The starting design is an 84-residue minibinder that lays its first and third helices against the transcription antitermination protein NusB from Alphaproteobacteria. Nothing here is measured: every structure and every effect on binding is a computed prediction.

Target sequence: MTARPETEDRGESKPANNRSSARLAAVQALYQLDMNDVRVEKVVAEFNRHRLGKEIEGAVYLPADRDLFAGLVRAATQRRADIDALISERLARGWTFERMNATLRALLRAGVAELLTRPDIPARVTVNEFVDVAHGFFAGEEPGFVNKILDGVARAVRPGELA

Starting design: MTEEEFWELNDKIARILVERLKELDKKGESLSNGKEIIKELLKEEGYDVDDPSDKEKYEIAQELAMSLNDIYQLFVWHVRRARR

Folding the sequences together gives this model.
Amino acid sequence: MTARPETEDRGESKPANNRSSARLAAVQALYQLDMNDVRVEKVVAEFNRHRLGKEIEGAVYLPADRDLFAGLVRAATQRRADIDALISERLARGWTFERMNATLRALLRAGVAELLTRPDIPARVTVNEFVDVAHGFFAGEEPGFVNKILDGVARAVRPGELA
Amino acid sequence: MTEEEFWELNDKIARILVERLKELDKKGESLSNGKEIIKELLKEEGYDVDDPSDKEKYEIAQELAMSLNDIYQLFVWHVRRARR
């Protein structure tokens, strides 16, 4: 008998749930950074210490993909100019990045950050996951807009994956 | 207020908020009034987001409201996702 005395003692969340929570948290963190004059690492530390992995009446980030969360927030901040340019190139006439709802702006930044920095995640998965996040924040035209923008960026930065 | 005291209070209010939201959802009632529920719960703890007369308490109220709104959004997102 070679079974380990204790194989795993954690209550496992499915990987998709861990990543979905991390993406939502990244949007919230980027929104906070956009609204407040605070350092990226302070916001990342706050989420890691006090929000990710916490259980509050069954509505928690269980157990959150901390690497995905922190990576998205850092990438969206470090590559802000490139990310904003990719989004701005695809805005229809009459749209300005600065007039955009702040949550929608944070969501698009997180989505583009994932497309740029996580080639291990298929582009279609990334786009679909951020559209799902958008449905949590918006009931109107915004999820379709997110799909259009992120699909366009994906085709530019991940050629061949969606073709 | 210490960081520990802040997050203990935040977690206390968050549990009540989530229980209130679960009750509303179970009854089929709207979840769109989360911000008003948050204000009500904060007032019960002595924090008023609309009263700037005590600067320190006002800033704490604003920080708690922002944190609790994130939890509210998370709850709503999970409910909507489960229905899809």
């Amino acid at each position: 008998m070679t079974a380990r005395p204790e194989t795993e003692d954690r209550g496992e969340s499915k990987p998709a749930n861990n990543r979905s929570s991390a993406r939502l948290a990244a949007v919230q963190a980027l929104y906070q950074l956009d609204m407040n004059d605070v350092r990226v690492e302070k916001v990342v530390a706050e989420f890691n210490r006090h929000r990710l992995g916490k259980e509050i009446e069954g509505a928690v980030y269980l157990p959150a993909d901390r690497d995905l969360f922190a990576g998205l927030v850092r990438a969206a901040t470090q590559r802000r100019a490139d990310i904003d340019a990719l989004i701005s190139e695809r805005l229809a006439r009459g749209w300005t990045f600065e007039r955009m709802n702040a949550t929608l702006r944070a969501l698009l930044r997180a989505g583009v950050a994932e497309l740029l920095t996580r080639p291990d995640i298929p582009a279609r998965v990334t786009v679909n996951e951020f559209v799902d996040v958008a449905h949590g924040f918006f009931a109107g035209e915004e999820p379709g807009f997110v799909n259009k923008i992120l699909d366009g960026v994906a085709r530019a930065v991940r050629p061949g994956e969606l073709a | 207020m210490t960081e520990e005291e802040f997050w203990e209070l935040n977690d206390k209010i968050a549990r009540i908020l989530v229980e209130r939201l679960k009750e509303l959802d179970k009854k089929g009632e709207s979840l769109s009034n989360g911000k008003e529920i948050i204000k009500e719960l904060l007032k019960e703890e002595g924090y008023d987001v609309d009263d700037p007369s005590d600067k320190e308490k006002y800033e704490i109220a604003q920080e708690l409201a922002m944190s609790l709104n994130d939890i509210y959004q998370l709850f709503v997102w999970h409910v909507r996702r489960a229905r899809r």

Binder helix 1 runs along target E46, H50, K54, I56 and E57. Helix 3 crosses target Q32, Q28 and L24, and the binder's C-terminal end reaches target D132. Each trial is compared with the working design, the best so far, which changes only when mutations are carried forward.

Trial 1. Binder V18, in helix 1, rests against target I56 and E57. Can the V18->L variant out-bind the starting design?

Result: No, it is predicted to fall far short. No reliable bound arrangement emerges, so there are no new contacts to inspect. Leucine is also hydrophobic, but may be too long for this spot.

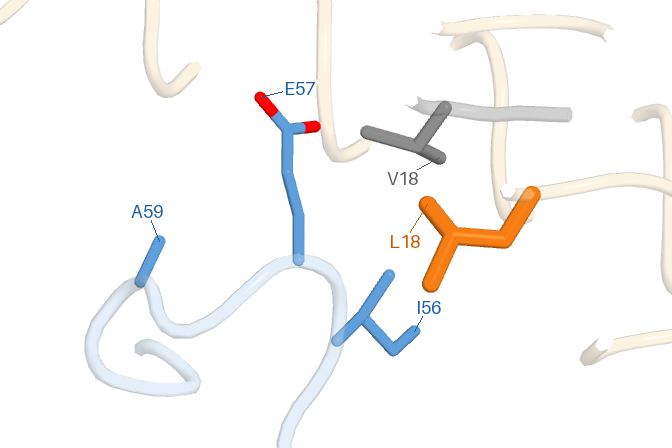
V18->L near target I56 and E57, with the old side chain gray, the new one orange and target residues blue. Here and below, any dashes link polar atoms that lie close in one sampled model; only those that persist from model to model count as bonds in the text.

Trial 2. Binder W7, in helix 1, lies against target E46 and H50 and hydrogen-bonds to the latter. How does the W7->D variant bind compared with the working design?

Result: It is predicted to bind more weakly. Aspartate touches target H50 and forms a salt bridge with target R49, but the binder shifts, and its V18 and K22 lose contact with target E57. The broad ring probably helps seat the helix.

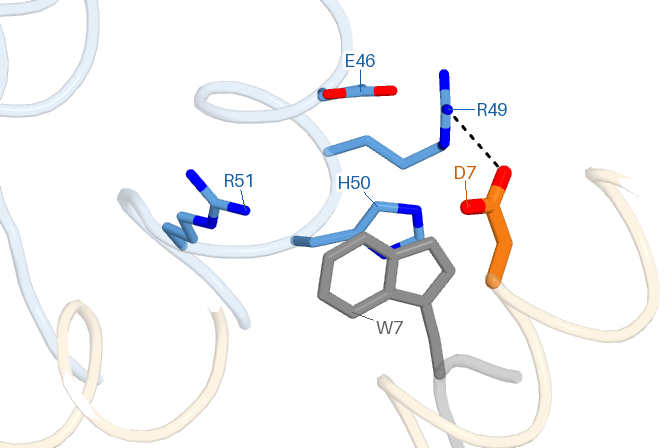
W7->D with target E46, R49 and H50.

Trial 3. Binder D11 in helix 1 and the terminal R84 form salt bridges with target K54 and D132, respectively. Should D11->Y and R84->K go into an affinity-maturation round?

Result: No; together they are predicted to undermine binding. Tyrosine merely leans on target K54, and lysine finds no lasting partner. Losing both bridges likely outweighs contacts gained elsewhere, though neither mutation's share is isolated.

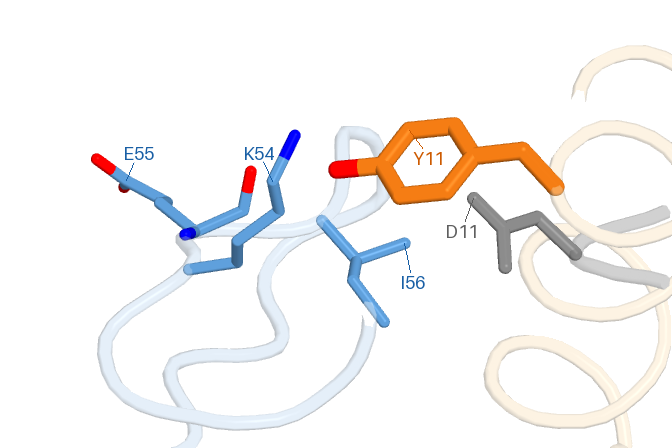
D11->Y with target K54, E55 and I56.

Trial 4. Binder W77, in helix 3, nestles among target S20, L24, V133 and G136 and hydrogen-bonds to the backbone of target D132. Is binding lower or higher after W77->R?

Result: Far lower, by prediction, and the binder cannot be placed with confidence. A flexible, charged chain presumably cannot replace a large ring in this partly hydrophobic site.

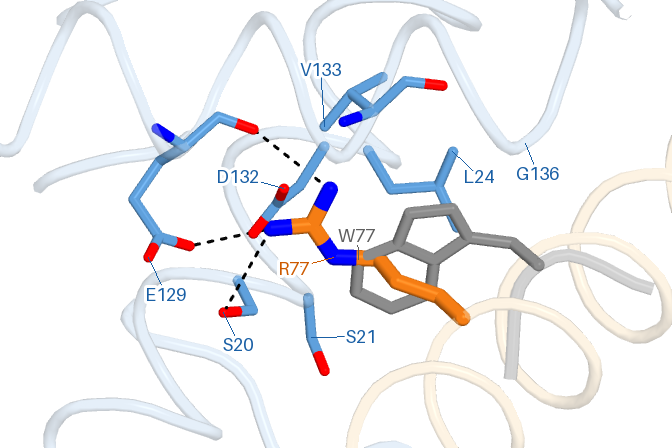
W77->R with target S20, L24, D132, V133 and G136.

Trial 5. Binder D70, in helix 3, sits against target Q28 and forms a salt bridge with target R51. After D70->G, does the binder hold on more or less avidly?

Result: Less avidly, the prediction suggests. Only a backbone hydrogen bond to target Q28 survives. The missing side-chain contacts are the likely cause, and glycine may also loosen the helix.

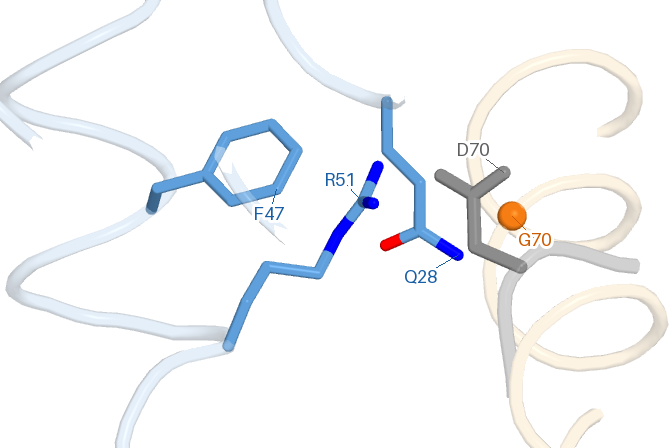
D70->G with target Q28, F47 and R51.

Trial 6. Binder E19, in helix 1, touches the like-charged target E57, while binder R80, in helix 3, hydrogen-bonds to the backbone of target H135. Does the variant with E19->R and R80->K retain less affinity than the working design?

Result: No, it is predicted to hold more, and both mutations are carried forward. Binder R19 forms a salt bridge with target E57, and lysine preserves the backbone bond. Turning repulsion into attraction is a plausible reason, but neither mutation is tested alone.

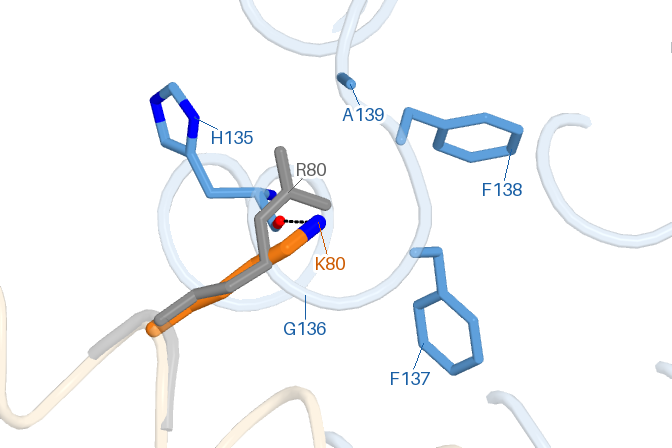
R80->K with target H135, G136 and F137.

Trial 7. Binder R15, in helix 1, touches target E57. Binder R84 now bonds to both the side chain and backbone of target D132 and rests on target H135. Can the variant with R15->M and R84->E out-bind the working design?

Result: No, its predicted binding falls short. Methionine still touches target E57, but glutamate disengages, and several other contacts go, including binder W77's bond to target D132. Repulsion from that aspartate may contribute, although the two mutations cannot be separated here.

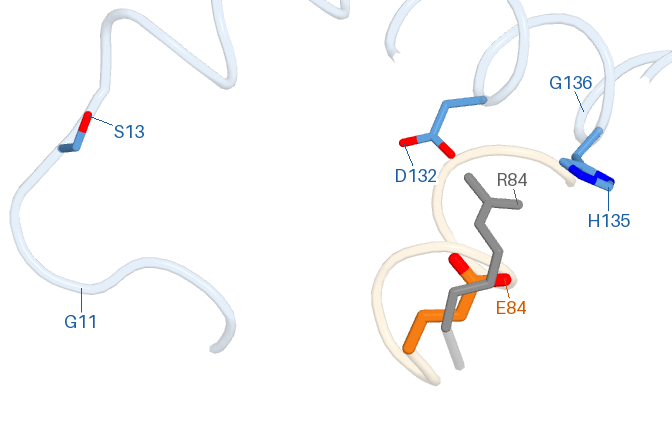
R84->E with target D132, H135 and G136.

Trial 8. Binder K80 hydrogen-bonds to the backbone of target H135. How does the K80->N variant compare in binding?

Result: Its modelled binding is weaker. Asparagine only grazes target H135 and G136, and binder W77 loses its bond to target D132. The side chain seems too short to reach as lysine and arginine do.

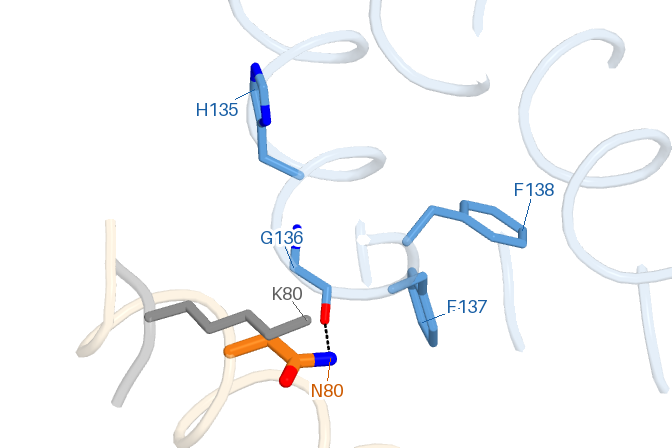
K80->N with target H135 and G136.

Trial 9. Binder R84 pairs with target D132 and lies on target H135. Does R84->N belong in an affinity-maturation round?

Result: No; it is expected to weaken binding. Asparagine makes no persistent contact, probably because it lacks both arginine's charge and its length.

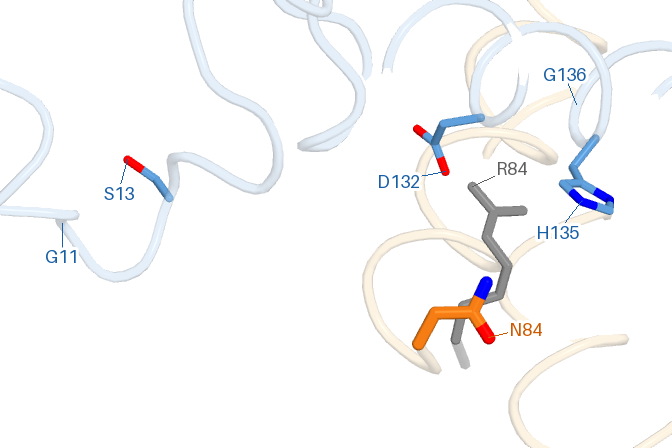
R84->N with target D132 and H135.

Trial 10. Binder R81, late in helix 3, also forms a salt bridge with target D132. Is binding lower or higher after R81->M?

Result: Lower, as computed. Methionine finds no stable partner, and binder E3 and W77 lose hydrogen bonds to the target, while binder S67 gains one. Length without positive charge appears insufficient.

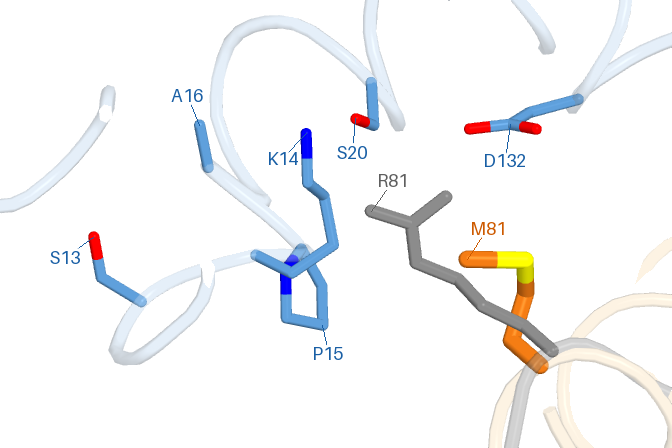
R81->M with target A16, S20 and D132.

Trial 11. Binder W77 now contacts target A16, S20, L24 and G136 and hydrogen-bonds to target D132. After W77->F, does the binder bind more or less avidly?

Result: Less avidly, according to the prediction. Phenylalanine touches target L24 and V133 but cannot donate the hydrogen bond. A smaller aromatic ring seems to do only part of tryptophan's job.

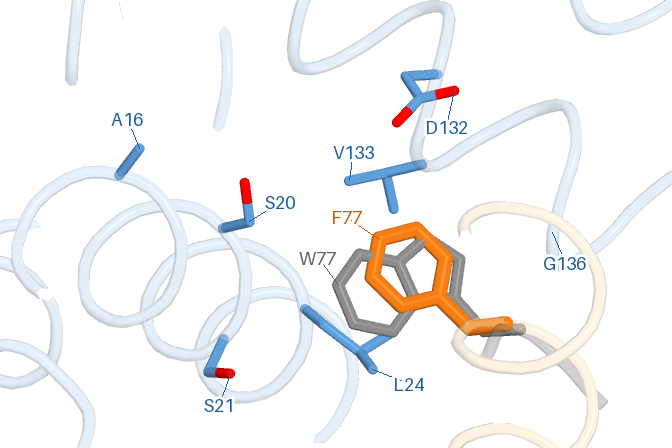
W77->F with target S20, L24, D132 and V133.

Trial 12. In helix 1, binder W7 engages target E46 and H50, and binder A14 touches target I56. Does the variant with W7->N and A14->Y retain less affinity?

Result: Yes, its predicted affinity is far lower. Asparagine touches only target R49, while tyrosine meets target K54, I56 and Y61. The binder shifts, gaining some contacts but pulling its V18 and R19 out of their packing against target E57. Removing one ring and adding another may together unseat helix 1.

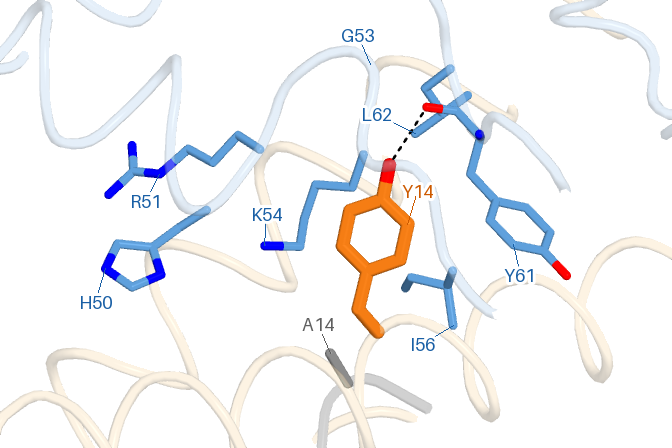
A14->Y with target K54, I56 and Y61.

Trial 13. Binder R84 reaches target D132 and H135 from the chain's end. Can the R84->H variant out-bind the working design?

Result: No, it is computed to bind less well. Histidine keeps no consistent contact, and the binder shifts. Being shorter and mostly uncharged, it likely cannot sustain the salt bridge.

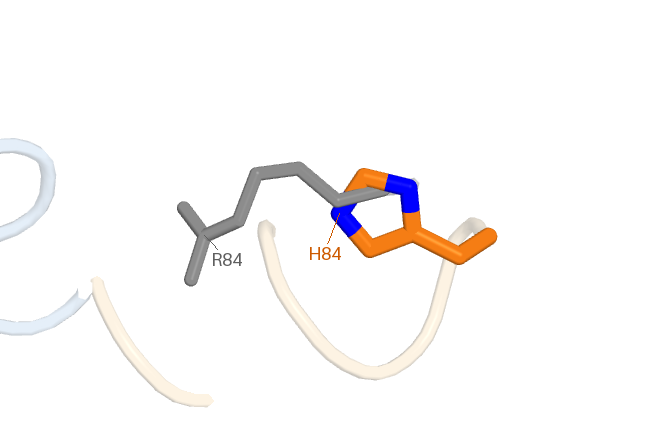
R84->H, with the old binder overlaid on the new pose and no target residue near enough to draw.

Trial 14. Binder W7 lies on target E46 and H50, and binder R15 on target E57. How does binding compare after W7->H and R15->K?

Result: It is predicted to be weaker. Lysine keeps the contact with target E57, whereas histidine touches only target H50, without the hydrogen bond. A cost from the smaller ring would agree with trial 2, though this pair does not isolate it.

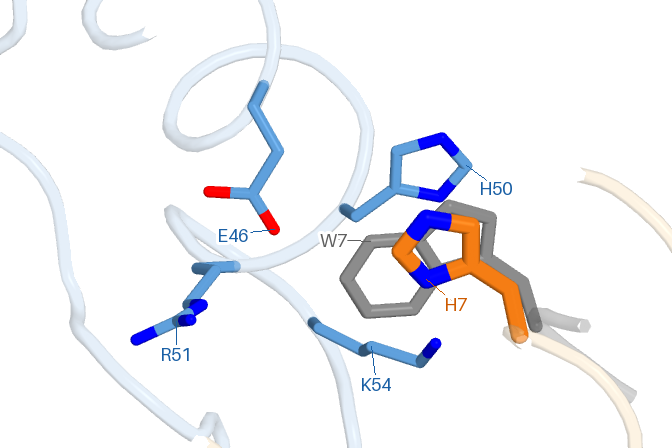
W7->H with target E46, H50 and R51.

Trial 15. In helix 3, binder E63 has no regular target partner, while binder Q73 hydrogen-bonds to target Q28 and touches target F137. Should E63->R and Q73->H go into an affinity-maturation round?

Result: Yes; they are predicted to boost binding, and both are carried forward. Arginine forms a salt bridge with target E46. Histidine stays against target F137 and bonds to the backbone of target G136 instead. Either mutation, or both, could account for the gain.

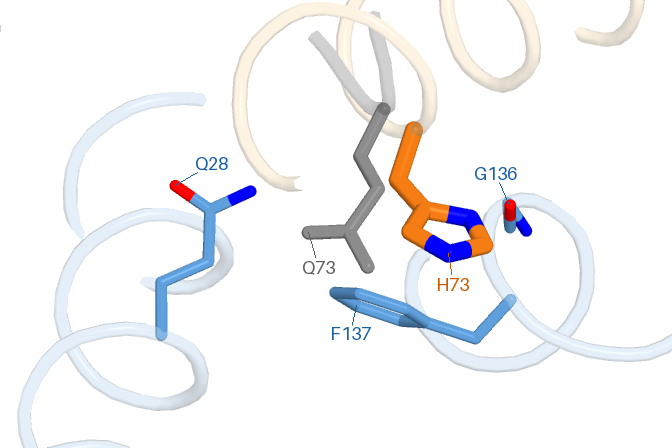
Q73->H with target Q28, G136 and F137.

Trial 16. Binder L74, in helix 3, sits against target L24 and Y61. Is binding lower or higher after L74->V?

Result: Higher, as modelled, and the mutation joins the working design. Valine keeps both contacts and adds target L62. Its compact shape may fit this hydrophobic patch more closely.

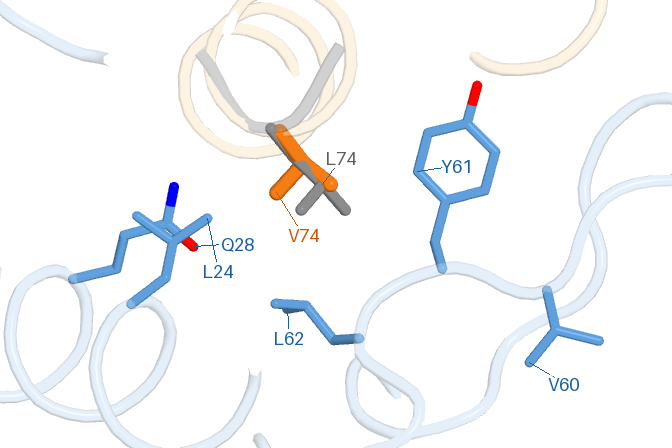
L74->V with target L24, Y61 and L62.

Trial 17. Binder R15 rests on target E57. After R15->E, does the binder bind more or less avidly?

Result: Apparently neither; predicted binding is about the same, and arginine stays. Glutamate touches target I56 and E57 and bonds to the latter's backbone, while binder K22 gains a salt bridge to that same residue. These gains may offset the cost of bringing two negative charges together.

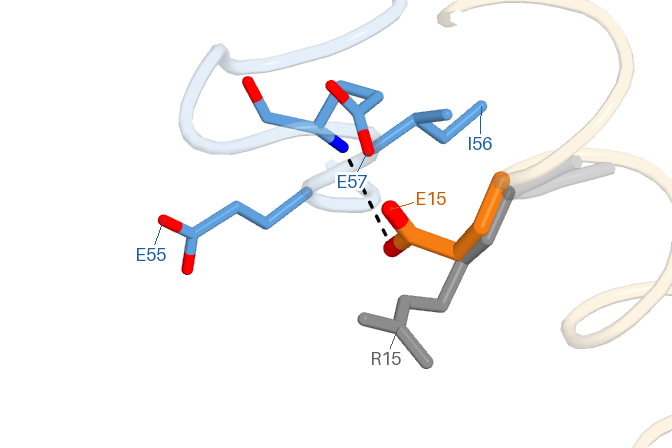
R15->E with target E55, I56 and E57.

The best design overall carries E19->R, E63->R, Q73->H, L74->V and R80->K. It is predicted to bind far better than the start, with a confidently modelled interface.

Final design: MTEEEFWELNDKIARILVRRLKELDKKGESLSNGKEIIKELLKEEGYDVDDPSDKEKYEIAQRLAMSLNDIYHVFVWHVKRARR

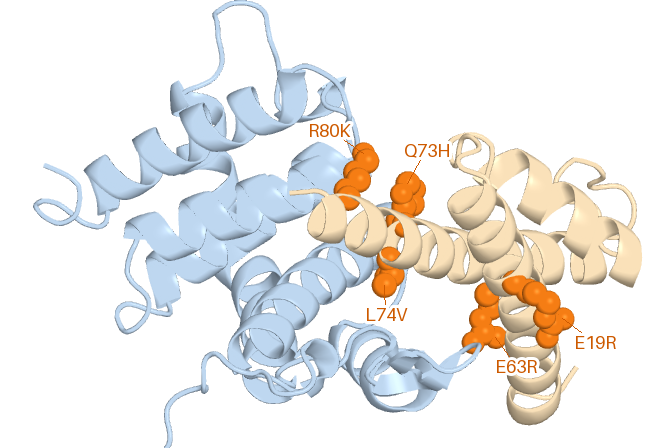
The final complex, with the target pale blue, the binder pale orange and side chains that differ from the start as orange spheres.

For this target, the predictions favor two binder tryptophans: W7 against target E46 and H50, and W77 between target L24 and G136. They prefer valine to leucine both at binder position 18, beside target I56, and at position 74, beside target L24, Y61 and L62.

Around these, they favor complementary charges. Binder R81 and R84 pair with target D132, and binder D70 with target R51, while a long donor at position 80 reaches the backbone of target H135. Support comes only from paired mutations for binder R19, R63, D11 and H73, which face target E57, E46, K54 and F137, respectively. Binder position 15 appears tolerant.

The predictions argue against replacing either tryptophan, lengthening binder V18, putting glycine at position 70, or trading the basic residues at positions 80, 81 and 84 for neutral ones. Shifts of the whole binder also deserve caution, since predicted binding can fall even as new contacts appear.